# Fitting a minibinder to a Slackia nucleotidyl transferase domain

A binder at this site had to cover exposed hydrophobic side chains while also accommodating the acids, bases and backbone groups around them, which give up water only at a cost. The target was a polymerase nucleotidyl transferase domain-containing protein from Slackia, and the binder an 87-residue minibinder. All structures and binding changes here were computed, not measured.

Target sequence: MRKEVTYHHIVDTRVPLSLRLPARIVEPIEEYAAQHRLSKTDAFIHFLELGLAQREKEFTSETIGTIQTQIEEILRLLKADNRPGIPTQEEIREAVREVSAEYPGIAQVYLFGSFARGDSAPTSDIDLRLILDRSHSFNLHDLVHFSKRIEKMTGRTVDVITSDQLRNTNLSKAIEREKVLLYERES

Starting binder: GETISEEQLRRFLRRRSDNMNLERLLEELMDEYGPSFERAMDEMVPRYGSFDFDDLLFSDEGFDPEDRRELGRRFFRLFRRFRRARQ

A model of the two together, with the target as the first chain:
């Protein structure tokens, strides 16, 4: 059962209170009272009730956000019990193509490492080399989100290299030797 | 040997041009500080005056703490890969 403002006038006892308030607060409230044919006290009560309702709304919003976070965590834990097997190159390609299409800054994606060589183990990471279109943004936030999406779809840790030129020549040579094109953006 | 200090890392980060990839960040740190940076990465424990590599390296606006930790893990894995491939 919900109490209404008019109901409060019948039930509530008013407590005597003496306050010294700034004119910048008092004057607009008194003007409101005059415009709406309210007593000064009723106008003050009106604005105090609005403030209290706003605080209640903010508390409720925080509680809902907390519950949503807890639900998302429970769902994440439930998905962790459904571990996929070793993904195939084609499964990796499909995940990469789907996610890469959301990032205009990605021009090409190459697979390298054990999944490219065909000697992956059950614990192998997916190694990707991204070729970026420098006319678009692709920052560290994008790197994290891209990587996490592929990890979620494939069940494997994803390591991403985005540098145009690697100073580590042994790694660069291995990538060039092993690389398999997974995705190329439509021009 | 001596490890990279928090002040050295802050000074390095202030001097960098806009470099938004982990490989270049790692390569520049290894070039500038070499063994002292590698020791810090191997220990993952600060010497005198604690600091958090994840918070320093990825203190950029817009990253929540979880994303910073994720970047730190990826940065550490990249460091180990670069070390293995250096041979």

## 1. Positions 74 and 86

Swapping R to Y at positions 74 and 86 severely compromised predicted affinity. In binder helix 5, R74 had formed a salt bridge with target E151 and a hydrogen bond to the V158 backbone, while R86 only grazed the target. Tyrosine lacks the charge for that bridge, a plausible cost, but the variant could not be placed reliably.

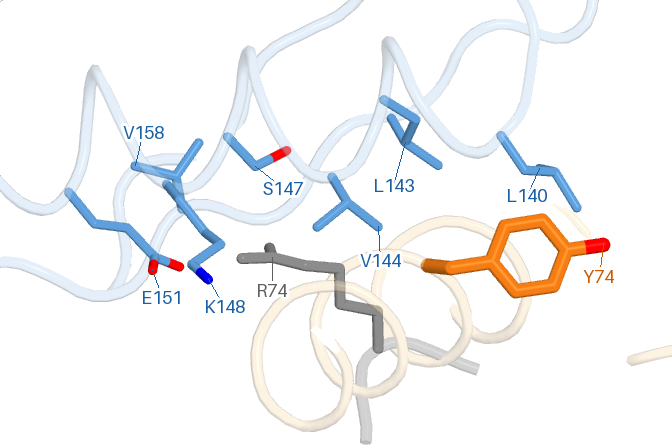
R to Y at position 74 is overlaid on the earlier pose, with the old side chain gray, the new one orange and target residues, including E151 and V158, blue. These views use one predicted model apiece and draw its polar contacts as dashes; the discussion ignores those that don't recur across predictions.

## 2. Positions 67 and 87

With D to H at position 67 and Q to S at position 87, the binder was predicted to fall far short of the best design so far. D67 had only brushed the target helix bearing H145 and K148, and Q87 had brushed target N170. Such faint contacts did not explain the result, and the new pose was uncertain.

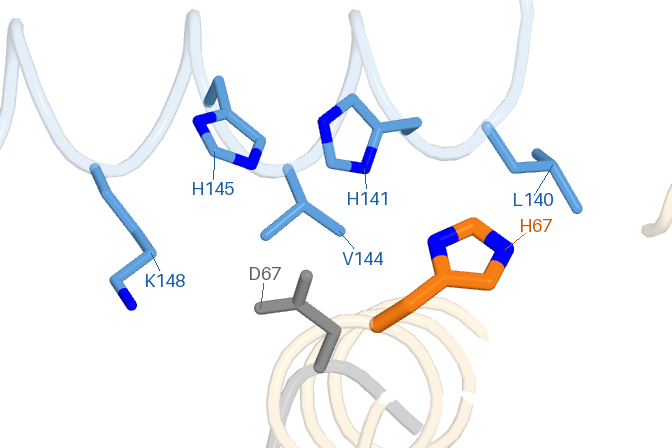
D to H at position 67 is overlaid on the earlier pose near target H145 and K148.

## 3. Positions 74 and 85

For R to Y at position 74 and A to G at position 85, the predicted binding outlook was strongly negative. No dependable pose emerged. Besides removing the charge facing target E151, the swaps deleted a methyl group that had rested against target L171. Glycine may also have loosened helix 5.

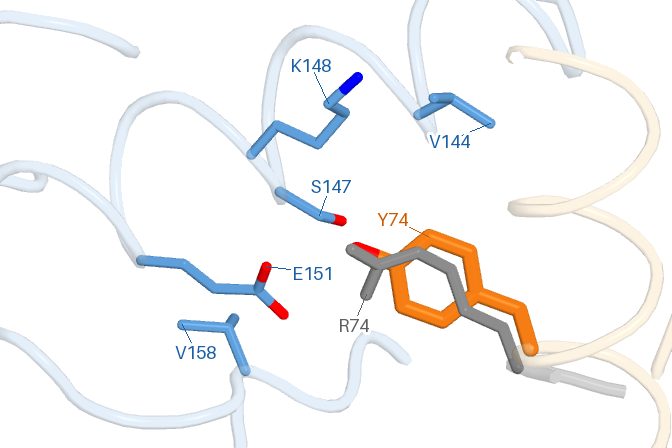
R to Y at position 74 is overlaid on the earlier pose near target E151 and V158.

## 4. Positions 27 and 87

For the variant with E to D at position 27 and Q to R at position 87, modelled binding strength shrank. In binder helix 2, D27 still touched target R167 but lost the hydrogen bond E27 had made to its backbone, probably because aspartate is a carbon shorter. Position 87 stayed in glancing contact with target N170.

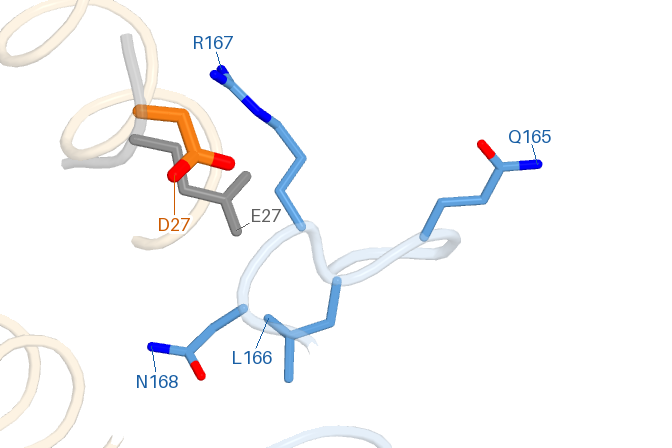
E to D at position 27 is shown with target L166, R167 and N168.

## 5. Positions 28 and 58

Carrying E to M at position 28 and F to Y at position 58, the binder had a much weaker predicted interaction than the best design so far. E28 had made no lasting contact, whereas F58 in helix 4 had leaned on target L140. A hydroxyl may have suited that greasy spot poorly, though no trustworthy pose was available to check.

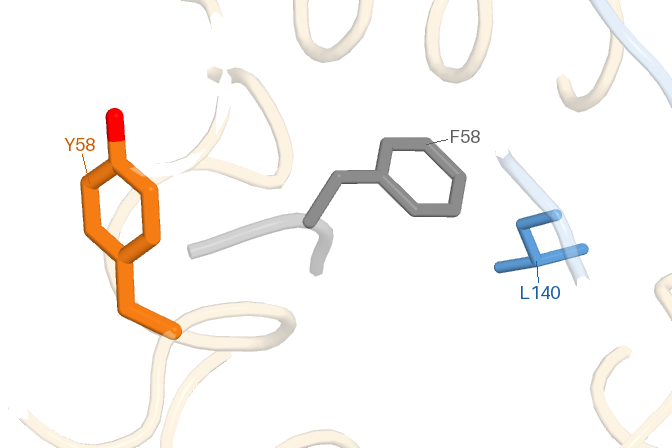
F to Y at position 58 is overlaid on the earlier pose beside target L140.

## 6. Positions 22 and 63

With L to M at position 22 and F to Y at position 63, the modelled complex appeared far less stable, and its geometry was uncertain. Binder L22 had nestled against target L140 and L143, and the loop residue F63 against L140 and H141. Either a more flexible chain or an added hydroxyl could have disturbed this cluster.

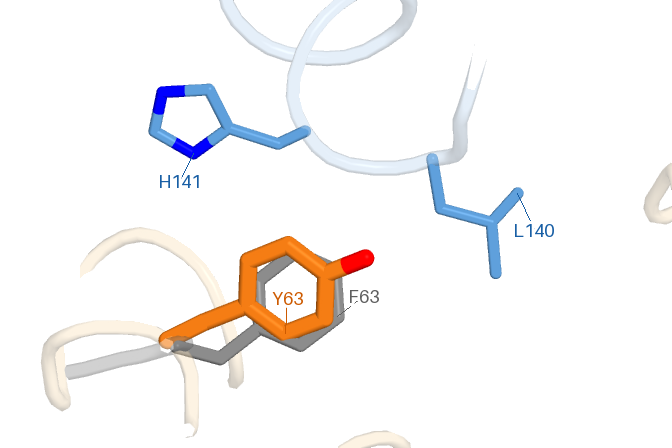
F to Y at position 63 is shown with target L140 and H141.

## 7. Positions 23 and 27

Swapping E to D at positions 23 and 27 sharply reduced predicted affinity. Binder E23 had lain against target I161, S163 and L166, hydrogen bonding to T162 and to the backbone of T162 and S163. E27 had reached the R167 backbone. Charge was conserved, suggesting that length mattered, although the variant had no reliable pose.

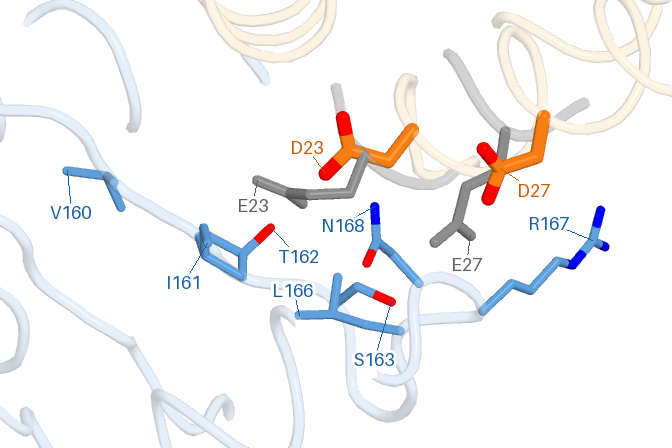
E to D at positions 23 and 27 is overlaid on the earlier pose near target T162, S163 and R167.

## 8. Positions 28 and 81

With E to D at position 28 and R to K at position 81, the binder was predicted to outperform the best design so far. D28 gained a salt bridge with target R167. K81 kept the bridge to target D127, added one to D159, and lay against D159 and L171, suggesting that its compact charged tip fitted between the acids. Binder E27 also gained contact with target L166 and further backbone hydrogen bonds at R167 and N168. Both swaps were carried forward, their separate shares unknown.

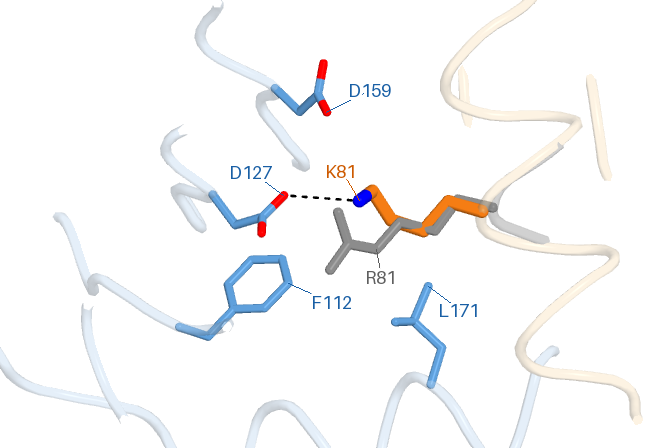
R to K at position 81 is shown with target D127, D159 and L171.

## 9. Positions 22 and 27

For L to N at position 22 and E to D at position 27, the predicted outlook was strongly negative. The pose was unresolved, but the swaps put a polar amide where leucine had met target L140 and L143, and shortened a residue engaging the backbone of R167 and N168. Either could have been costly.

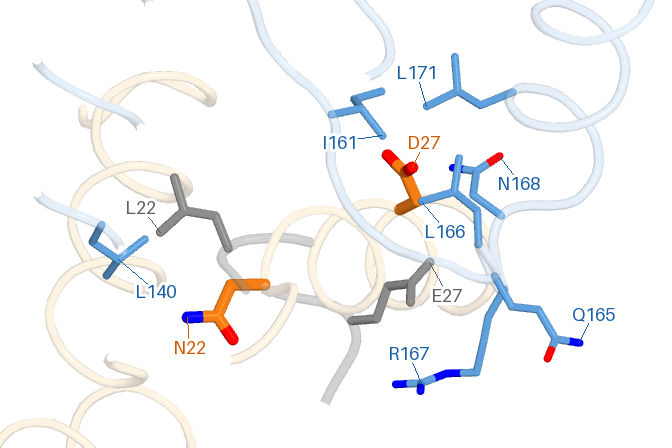
L to N at position 22 and E to D at position 27 are overlaid on the earlier pose near target L140 and R167.

## 10. Positions 81 and 85

With K to N at position 81 and A to Y at position 85, computed binding strength dropped steeply. Neutral N81 traded the salt bridges to target D127 and D159 for a hydrogen bond to D159. Y85 spread across target N170, L171 and A174, but binder F58 lost contact with L140, and F82 with L166. The larger ring apparently could not offset these losses and may have contributed to them.

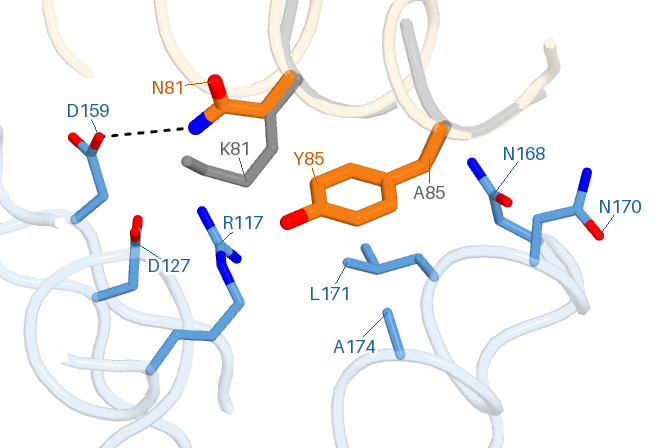
K to N at position 81 and A to Y at position 85 are shown near target D127, D159 and L171, with the old binder overlaid on the new pose.

## 11. Positions 22 and 77

Carrying L to A at position 22 and R to E at position 77, the binder formed a far weaker predicted interaction. R77 in helix 5 had touched target T157 and paired with D159, which glutamate would be expected to repel. Alanine offered little to cover target L140 and L143. Without a credible pose, both explanations remained tentative.

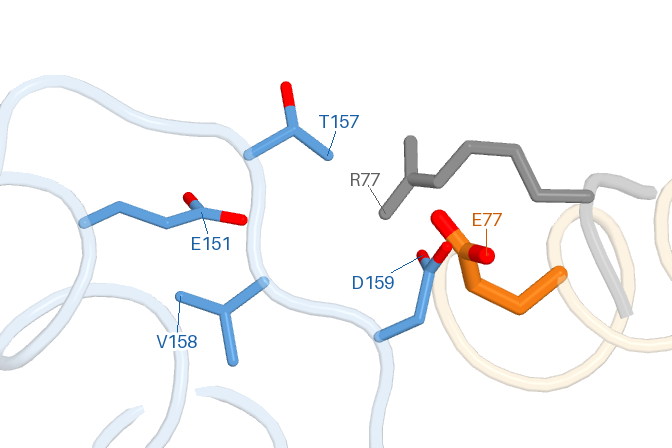
R to E at position 77 is overlaid on the earlier pose near target T157 and D159.

## 12. Positions 63 and 70

With F to L at position 63 and E to D at position 70, the modelled complex appeared more stable than that of the best design so far. L63 kept contact with target H141 but left L140. E70 had sat near the like-charged target E151, whereas D70 rested against K148, probably easing repulsion. Binder D67 also gained a hydrogen bond to target H145 and a salt bridge to K148. Both swaps were kept, though neither was tested alone.

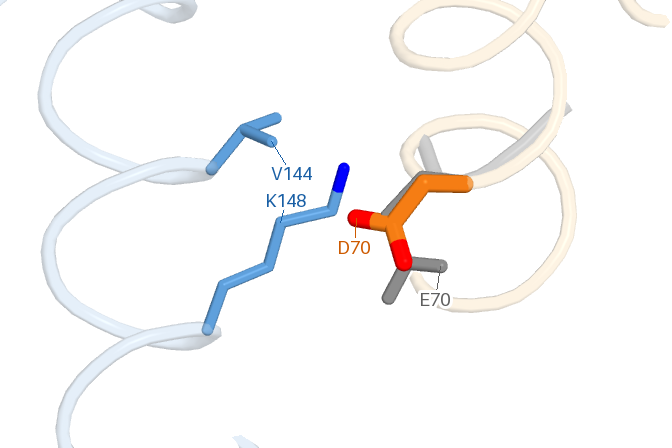
E to D at position 70 is shown near target V144 and K148, with the old binder overlaid on the new pose.

## 13. Positions 12 and 24

Swapping F to L at position 12 and R to E at position 24 lowered predicted affinity. Position 12, in helix 1, made no persistent target contact in either form, and position 24 only skimmed target R167. The pose shifted, but the contacts did not reveal why.

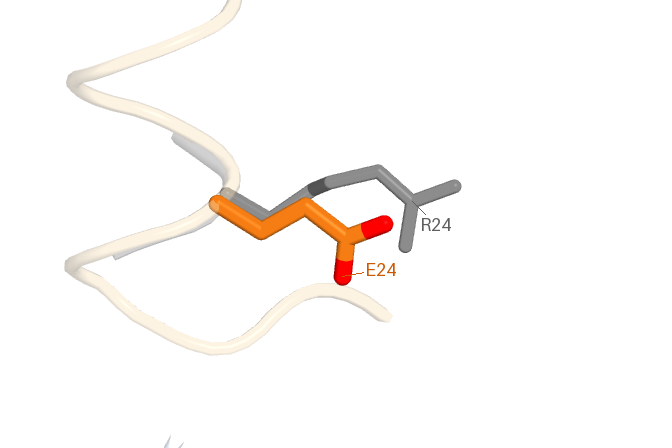
R to E at position 24 is shown with the old binder overlaid on the new pose and no target residue close enough to draw.

## 14. Positions 21 and 23

With N to Q at position 21 and E to D at position 23, the binder was predicted to trail the best design so far by a wide margin. The loop residue 21 kept its hydrogen bond to target T162 but moved its packing from S163 to T162. D23 retained its hydrogen bonds yet lost contact with target L166, and binder K81 left L171. Poorer hydrophobic packing may therefore have been the cost.

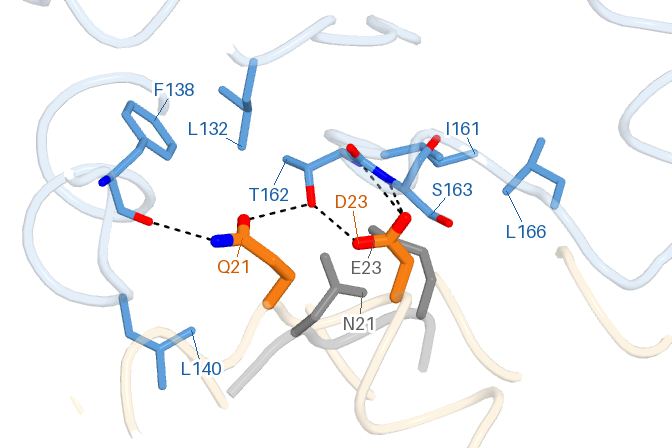
N to Q at position 21 and E to D at position 23 are shown with target T162, S163 and L166.

## 15. Positions 23 and 61

For E to D at position 23 and E to V at position 61, the predicted outlook was strongly negative, with no convincing pose. The loop residue E61 had touched target L140, so valine might have seemed a natural fit. However, every variant with D23 fared badly, hinting that glutamate's extra carbon mattered and leaving valine's effect unknown.

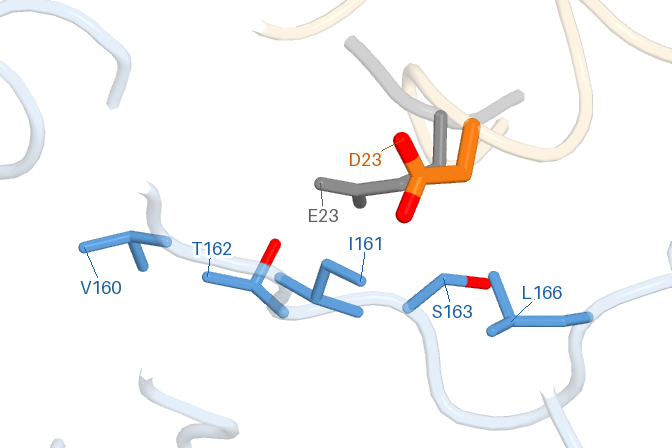
E to D at position 23 is overlaid on the earlier pose near target T162, S163 and L166.

## 16. Positions 21 and 24

With N to Q at position 21 and R to E at position 24, modelled binding strength declined. Q21 touched target S163 but lacked the hydrogen bond to T162. That bond had survived in trial 14, so its loss was not inevitable with glutamine. E24 again only grazed target R167, forming no salt bridge despite their opposite charges.

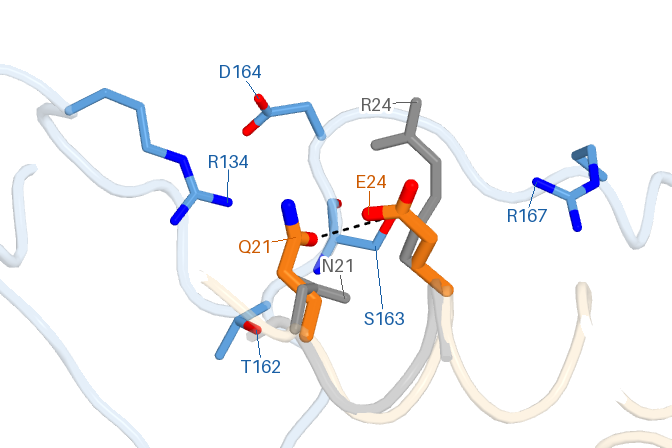
N to Q at position 21 and R to E at position 24 are shown with target T162, S163 and R167.

## The final design

The best design overall came from trial 12 and carried E to D at positions 28 and 70, F to L at position 63, and R to K at position 81. It was predicted to bind far better than the start, with a confidently modelled interface.

Final binder: GETISEEQLRRFLRRRSDNMNLERLLEDLMDEYGPSFERAMDEMVPRYGSFDFDDLLFSDEGLDPEDRRDLGRRFFRLFRKFRRARQ

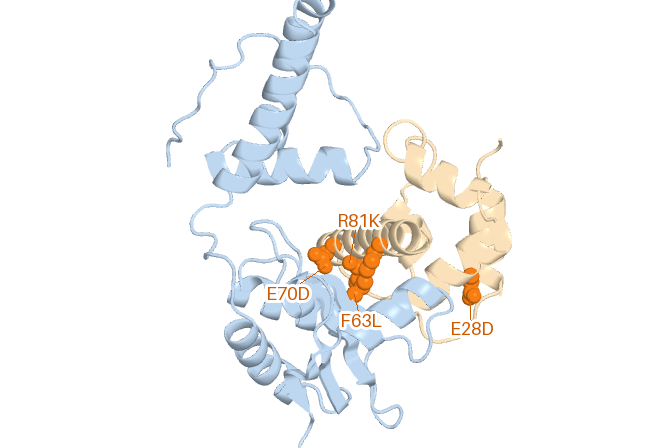
The final complex is shown with the target pale blue, the binder pale orange and the side chains that differ from the start as orange spheres.

## What this target wants

The predictions favored hydrophobic cover from binder L22 and L71 over target L140, L143 and V144, from L63 against H141, and from F82 and A85 against L171. They favored positive charge at binder R74, R77 and K81, facing target E151, D159 and D127. Acids suited the target's basic residues, with D28 and D31 at R167, and D67 and D70 near K148. Length seemed to matter too, as glutamates at binder positions 23 and 27 combined packing with hydrogen bonds to the target backbone, alongside N21 at T162.

The predictions disfavored variants that shortened those glutamates, replaced L22, removed the positive charges at 74, 77 or 81, reversed the charge at 24, or put tyrosine at 58, 63 or 85. Because every swap came with a partner, these preferences remain inferences about individual positions.